# Nanobody substitutions against ubiquitin-related modifier 1

The target is the ubiquitin-related modifier 1 homolog from Cucujiformia.

Target sequence: MKVNCEYGGGCDLLFGTKQETYELPSSSTAWTVGELLLWLAEKHLKTTQENFLQGDSVRPGILVMINEMDWELLDTTNYVLKENDTVIFFSTLHGG

Starting nanobody, numbered sequentially along the chain: EVQLVESGGGTVQPGGSLRLSCEVSGTIRRILLDGWDRQAPGKQRELVATIDSRGGTNYADSVKGRFAISRDKDKNTVYLEMNNLKPEDTAVYYCDVLYRSAETNDVGMSWGQGTQVTVSS

Folding the sequences together gives this model.
């Protein structure tokens, strides 16, 4: 399954790119955004996981948009990914 | 580039109302998220309200039921209607925009200079 990830506001430094299309490993179950977060942190993060994750979710101050909609309105980590979904991770550290 | 101009701040008595406006301009392909945050003296900046590209809204618990975010797509203007204001709402209010750039097609974020809201008896 292909998903598109975009990074900004400092998240691009955490992953070393502004955009990447990933082929997610085959699974017997559907992929959720929560599973995507863990997979990204394990496989693609260029820094310590605390810069991206807090618990089972993103670090506070990171915005998550799924297909240009606020994930807070889409069941957050429990959202079930679809082929070619676009997920944006943007750090919103205001003040600079 | 992208510019945000806030207006509508001022001083009001407790229980009063204000309407903040934020005009967004520049080289924007799409606005993904409009928002307001605030910073009181000696405190951390906190999220107040957001509205996404489909009109979905999200609010901080401290302002639910009192504040309403809205957008006029024709004017690229975001509003924050603040009702039943309390002294603890005193802060500098910043509008911000998460956007897809018309120049680079990258996702970017911009915020304004802020507008002061003071609630005092």
């Amino acid at each position: 399954m292909k998903v598109n990830c975009e990074y900004g506001g400092g998240c691009d430094l955490l992953f070393g790119t502004k955009q990447e299309t990933y082929e997610l490993p085959s699974s017997s179950t559907a992929w959720t955004v929560g599973e995507l977060l863990l997979w990204l942190a394990e496989k693609h993060l260029k820094t310590t996981q605390e810069n991206f994750l807090q618990g089972d979710s993103v670090r506070p101050g990171i915005l998550v948009m799924i297909n240009e909609m606020d994930w807070e309105l889409l069941d957050t980590t429990n959202y079930v990914l679809k082929e070619n979904d676009t997920v944006i991770f943007f750090s919103t550290l205001h003040g600079g | 580039e992208v510019q945000l101009v806030e207006s509508g701040g001022g001083t009001v008595q407790p229980g009063g109302s204000l309407r903040l406006s934020c005009e967004v301009s520049g080289t924007i392909r799409r606005i993904l998220l409009d928002g307001w945050d605030r910073q009181a003296p000696g405190k951390q900046r906190e999220l107040v309200a957001t509205i996404d590209s489909r009109g979905g809204t999200n609010y901080a618990d401290s302002v639910k039921g009192r504040f309403a975010i809205s957008r006029d797509k024709d004017k690229n203007t975001v509003y924050l209607e603040m009702n039943n204001l309390k002294p603890e709402d005193t802060a500098v209010y910043y509008c911000d925009v998460l956007y897809r750039s018309a120049e680079t097609n990258d996702v970017g974020m911009s915020w304004g200079q802020g507008t002061q809201v003071t609630v005092s008896s």

All structures and binding effects here are computed rather than measured, and may be mistaken.

## V107I/G108I

Q: Does V107I/G108I make the binder stick better to the target?

A: No, predicted binding stays roughly where it was, so the starting design remains the parent, the best design so far. In CDR3, I107 keeps valine's contacts with target I88 and F90 and also reaches target E6. I108, like the glycine, only grazes target F90, while binder L98 loses contact with target M65. The extra bulk seems to bring no net benefit.

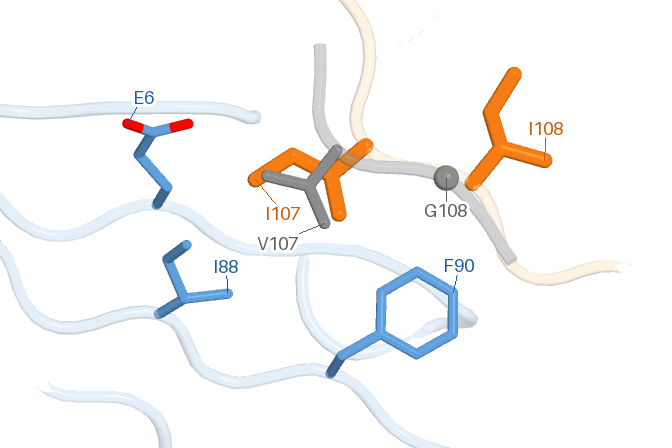
V107I/G108I beside target E6, I88 and F90, with old side chains gray, new ones orange and target residues blue. These views use one predicted model apiece and draw its polar contacts as dashes; the text follows the consensus of the predictions, so the two can differ.

## R30H/D52V

Q: Is R30H/D52V a favorable change for binding?

A: No, it is predicted to be strongly unfavorable, and the parent stays. R30 in CDR1 forms a salt bridge with target E68, and D52 in CDR2 hydrogen-bonds to the backbone of target D70. Histidine is mostly uncharged and valine's side chain cannot hydrogen-bond, so either could be costly. The variant has no reliable modelled placement to tell us which.

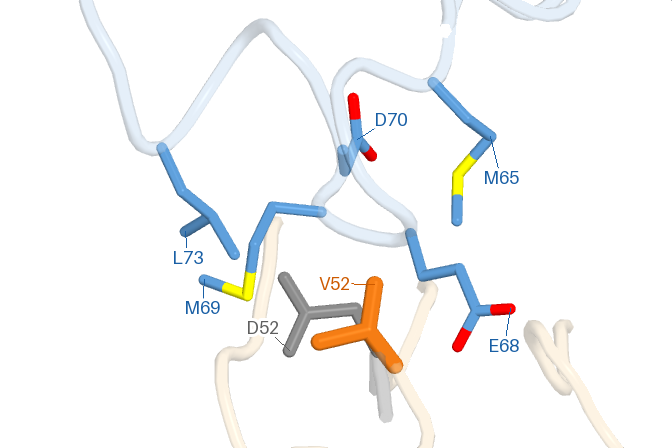
D52V with target M65, E68, M69, D70 and L73.

## L32R/S53G/G56E

Q: Should I prioritize L32R/S53G/G56E?

A: No, expected binding falls sharply. In the parent, L32 in CDR1 rests against target E68, while in CDR2 S53 hydrogen-bonds to that residue's backbone and G56 brushes target L73. Glycine may loosen the loop, and glutamate may be unwelcome near an acidic target surface, but the variant's binding geometry is too uncertain to check.

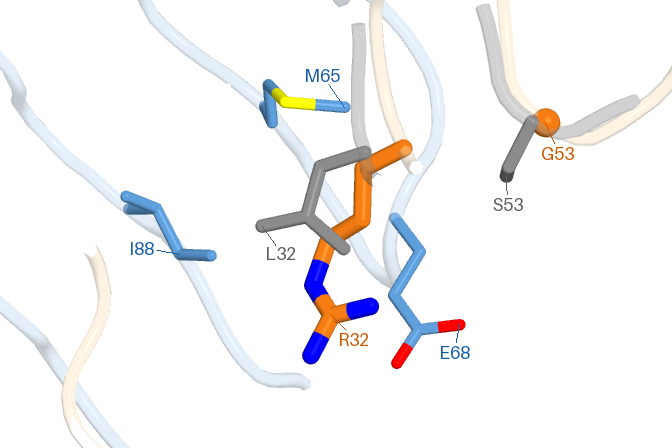
L32R and S53G near target M65, E68 and I88.

## N58M/R100F

Q: Does N58M/R100F represent an improvement in binding?

A: No, it is a large predicted regression, with no dependable bound structure. N58 in CDR2 only skims target D70 and E72, whereas R100 in CDR3 forms a salt bridge with target E6. Phenylalanine cannot supply that charge, a plausible cause, although N58M may contribute.

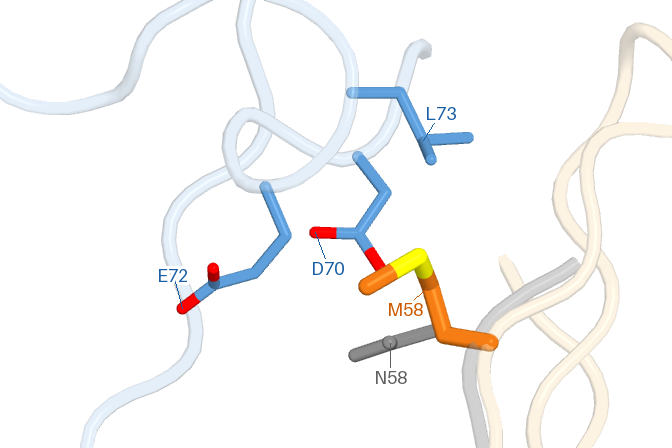
N58M near target D70, E72 and L73, with the variant laid onto the earlier design's pose.

## G56L/L98I/M109L

Q: Does G56L/L98I/M109L help the binder hold the target?

A: No, it makes predicted binding far worse. In the parent's CDR3, L98 lies against target M65 and F90, and M109 against target L63, F90 and T92. The replacements stay hydrophobic but branch differently, which may spoil the fit. G56L also adds bulk near target L73. With no trustworthy model of the complex, the cause stays open.

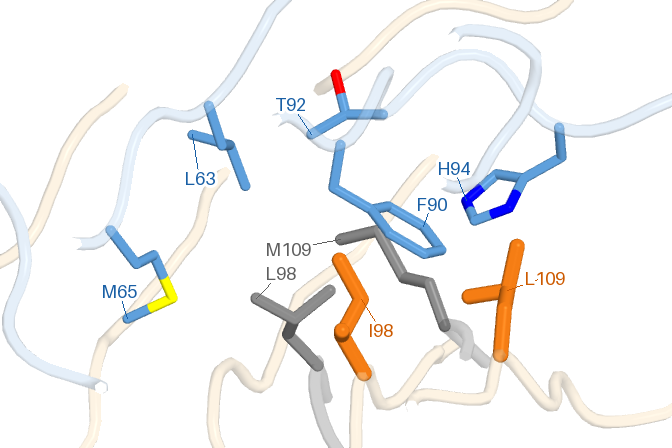
M109L and L98I with target L63, M65, F90, T92 and H94.

## L33Y/D52L/R100A

Q: Could you say whether L33Y/D52L/R100A favors binding?

A: It is computed to be highly unfavorable, and the variant cannot be placed with confidence. Tyrosine enlarges CDR1's L33, which sits against target L63 and M65. The other substitutions remove the groups that hydrogen-bond to target D70 and pair with target E6. Any of these changes could be responsible.

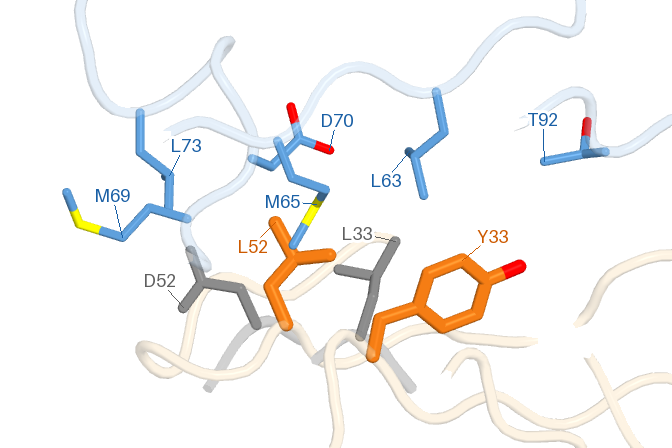
L33Y and D52L near target L63, M65, M69, D70 and L73.

## R100N/V107M

Q: Is R100N/V107M worth prioritizing?

A: No, predicted binding falls, so the parent is kept. N100 loses the salt bridge with target E6 and finds no stable partner. M107 retains target I88 and F90 and adds target E6 and Y7. Binder T50, S53 and R54 gain hydrogen bonds to target D70, E68 and the N67 backbone, respectively, while binder L98 leaves target M65. The gains apparently fail to offset the losses.

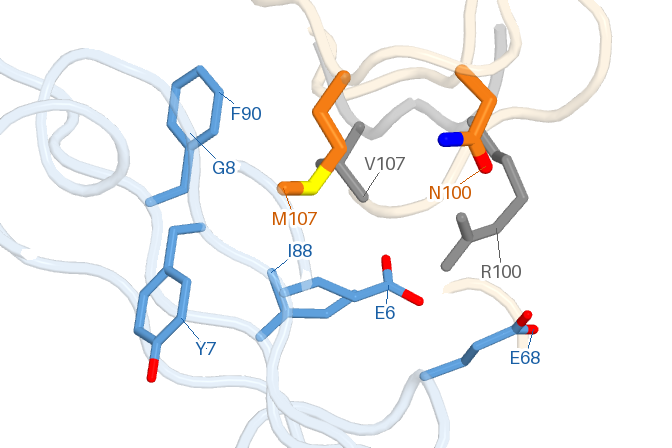
V107M and R100N with target E6, Y7, I88 and F90.

## D52H/R54M/R100Y

Q: Is D52H/R54M/R100Y an improvement on the parent?

A: No, the prediction is a major regression. In the parent, D52 bonds to the target D70 backbone, R54 in CDR2 leans on target M69, and R100 pairs with target E6. Losing both arginines may weaken attraction to this acidic face, but no convincing complex emerges to separate the effects.

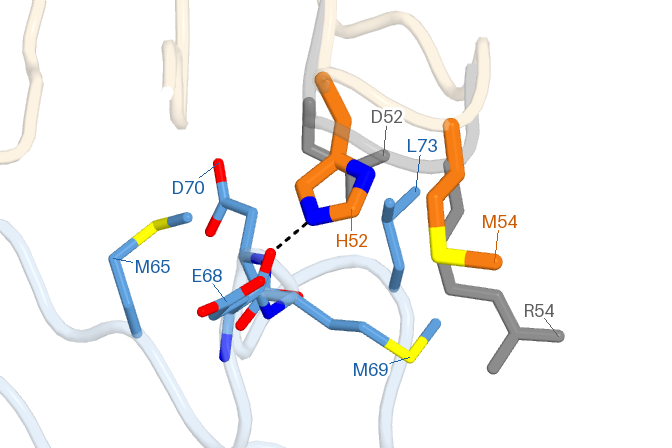
D52H and R54M near target E68, M69 and D70.

## L33Y

Q: Does L33Y alone make the binder stick better?

A: No, modelled binding becomes far worse, and the binding arrangement is unresolved. Leucine fits against hydrophobic target L63 and M65, where tyrosine's larger ring and polar hydroxyl probably cannot be accommodated. This substitution could by itself account for the result of L33Y/D52L/R100A.

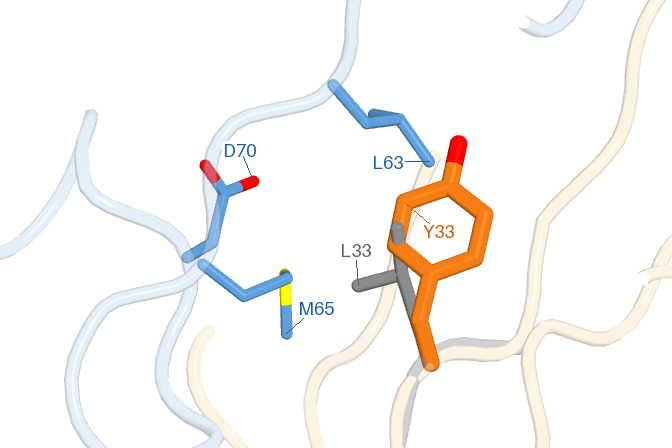
L33Y beside target L63, M65 and D70.

## N58R

Q: Is N58R a favorable change?

A: Yes, it is predicted to be favorable, and this design becomes the parent. Asparagine makes only glancing contact with target D70 and E72. Arginine forms a salt bridge with the former and lies against the latter. Its length and positive charge appear well suited to this acidic pair.

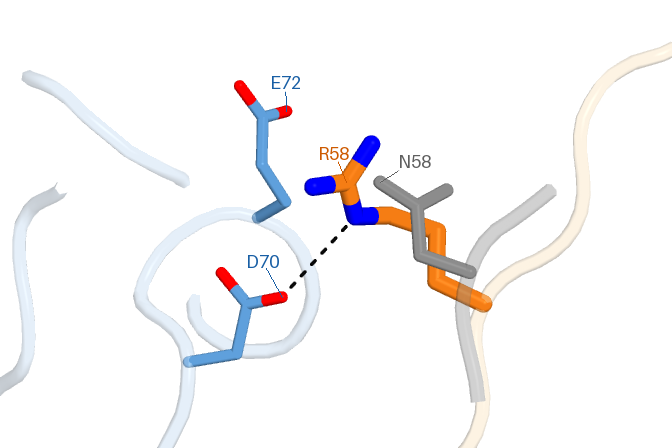
N58R with target D70 and E72.

## D52S/R54L/L98I

Q: Should D52S/R54L/L98I be a priority when choosing binders to make?

A: No, expected binding drops steeply, with no reliable bound model. In the N58R parent, D52 and R54 both touch target M69 and hydrogen-bond to the target backbone, at D70 and N67 respectively. Serine may be too short, and leucine has no polar group. L98I also reshapes the contact with target M65 and F90, so no single substitution can be blamed.

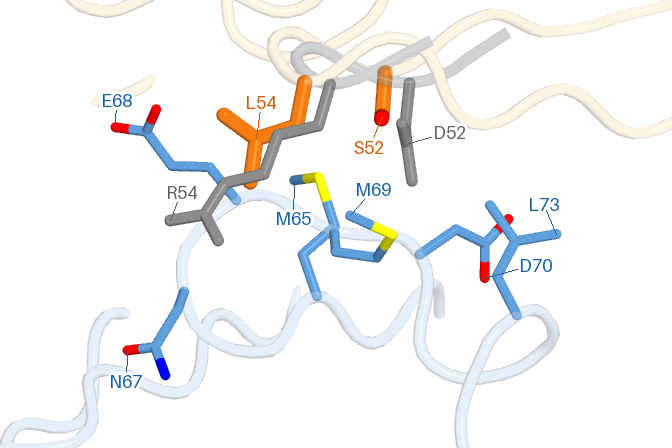
D52S and R54L near target N67, M69 and D70.

## R100A

Q: Does the R100A variant improve binding?

A: No, it is a large computed regression. Alanine loses the salt bridge with target E6 and makes no lasting target contact. Binder S53 gains a hydrogen bond to target E68, evidently too little to compensate. As a lone substitution, this shows that R100 matters in the predictions, probably through its reach and charge.

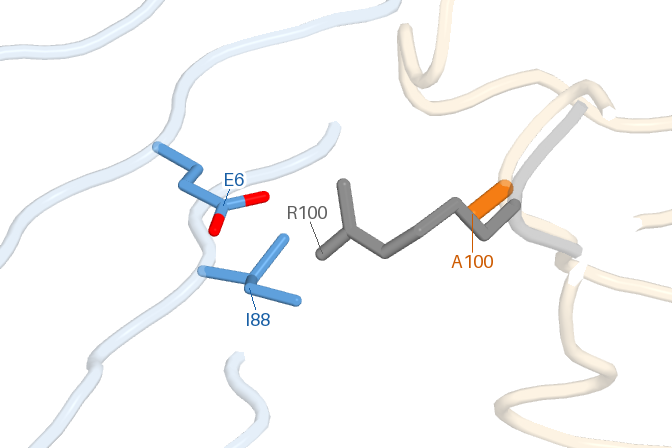
R100A with target E6 and I88.

## R30S/S101I

Q: Does R30S/S101I make the binder stick better?

A: Yes, it improves predicted binding and is carried forward with N58R. The contacts do not explain why: S30 gives up arginine's salt bridge with target E68, and position 101 in CDR3 has no consistent target contact before or after. Neither substitution can be credited alone, but R30 is evidently dispensable here.

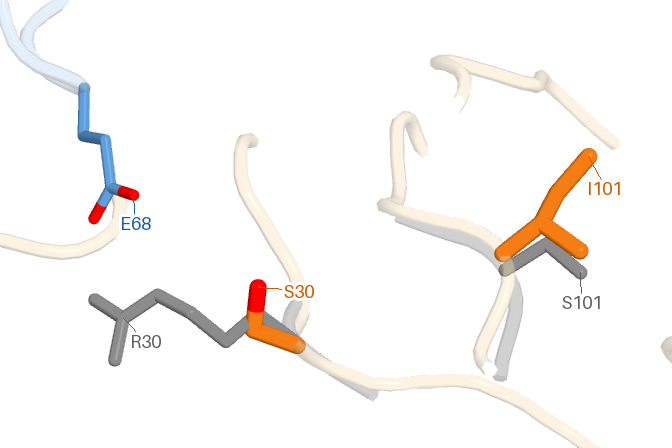
R30S and S101I, with target E68 drawn.

## L32R/L33Y/R54M

Q: Would L32R/L33Y/R54M be favorable for binding?

A: No, it is predicted to be very unfavorable, leaving the complex poorly defined. In the parent, L32 contacts target E68, L33 contacts target M65, and R54 touches target M69 and bonds to the target N67 backbone. L33Y is already damaging alone, so this design says little about the other two substitutions.

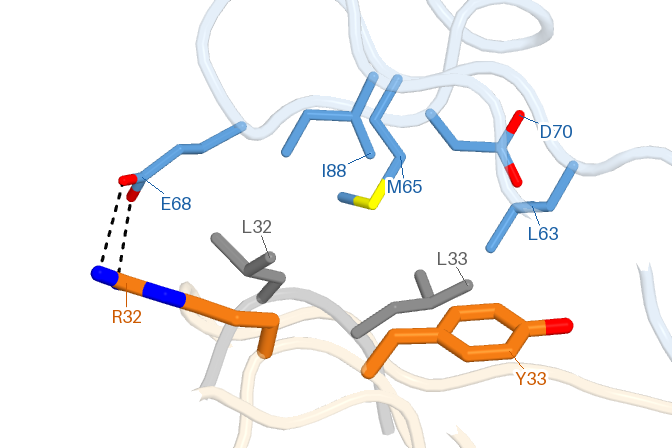
L32R and L33Y near target L63, M65, E68 and I88.

## L98I/R100Q

Q: Should I prioritize L98I/R100Q?

A: No, predicted binding falls a long way, and the variant's position on the target is uncertain. In this parent, R100 forms salt bridges with both target E6 and E68, which neutral glutamine cannot do. Isoleucine may also fit target M65 and F90 less well than L98, though that effect is not isolated.

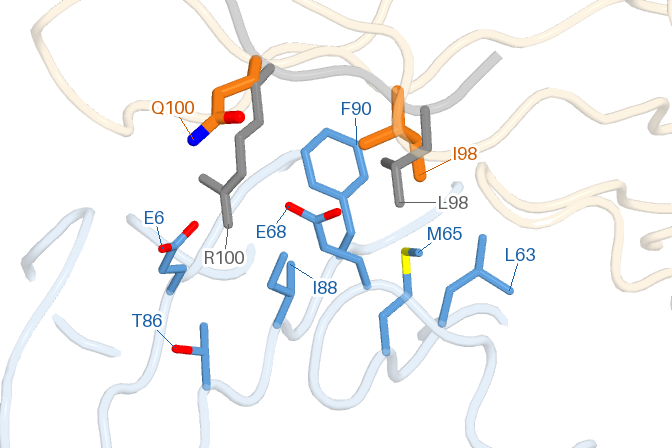
L98I and R100Q with target E6, M65, E68 and F90.

## S53A/D96Y/V107P

Q: Does S53A/D96Y/V107P represent an improvement?

A: Yes, a predicted improvement, and it becomes the parent. A53 loses serine's hydroxyl bonding to target E68 but rests against that residue and makes a backbone-to-backbone hydrogen bond with it. P107 keeps valine's contacts with target I88 and F90, and binder L32 now reaches target I88. Position 96 in CDR3 has no steady contact in either form. Proline may stiffen the loop, but the gain belongs to the substitutions as a set.

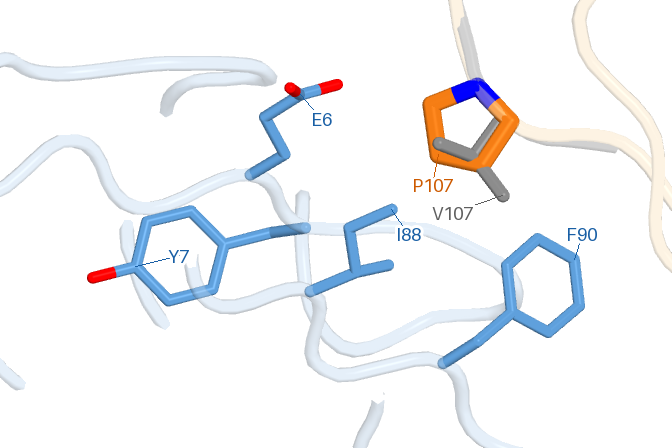
V107P beside target E6, Y7, I88 and F90.

## R54L/L98V/R100K

Q: Does R54L/L98V/R100K tighten the binder's hold?

A: No, predicted binding is far worse, and the parent stands. L54 still touches target M69 but loses the salt bridge that R54 now makes with target E68. The shorter V98 keeps target F90 but loses target M65. Binder D106 gains contact with target K18, while binder D52 no longer lies against target D70. K100 preserves the salt bridge with target E6, so the losses at 54 and 98 are likelier causes, though lysine is not cleared.

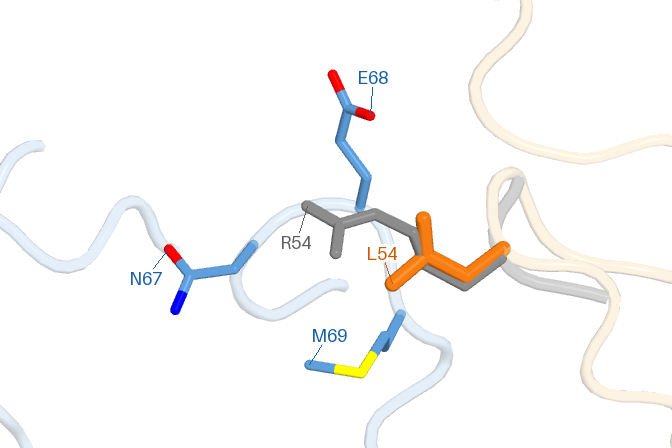
R54L with target N67, E68 and M69.

## What the target wants from a binder

The best design carries R30S/S53A/N58R/D96Y/S101I/V107P. It is predicted to bind far better than the starting nanobody, with a confidently modelled interface.

Final sequence: EVQLVESGGGTVQPGGSLRLSCEVSGTIRSILLDGWDRQAPGKQRELVATIDARGGTRYADSVKGRFAISRDKDKNTVYLEMNNLKPEDTAVYYCYVLYRIAETNDPGMSWGQGTQVTVSS

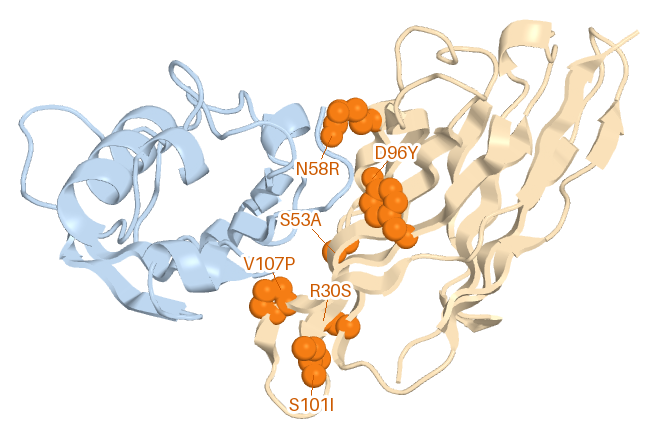
The final complex, with the target pale blue, the binder pale orange and side chains that differ from the start as orange spheres.

The predictions favor long, positively charged side chains facing the target's acidic residues: binder R58 at target D70 and E72, R100 at target E6, and R54 at target E68. Single substitutions support R58 and R100, while R54 is only ever changed alongside other residues. Not every salt bridge is needed, as R30S/S101I shows.

On the target's hydrophobic strands, they favor closely fitting nonpolar residues: binder L33 and L98 at target M65, L32 and P107 at target I88, and L98, P107 and M109 around target F90. Position 107 accepts valine, isoleucine or proline. Binder D52 and the small A53 hydrogen-bond to the backbone of the target's E68–D70 loop, and framework residues D37, R45 and W111, never varied, meet target H94.

The clearest things to avoid are tyrosine at binder position 33 and loss of the positive charge at 100. Every design that replaces binder D52, R54 or L98 also has much weaker predicted binding, so keeping them is prudent, although their individual contributions remain unknown.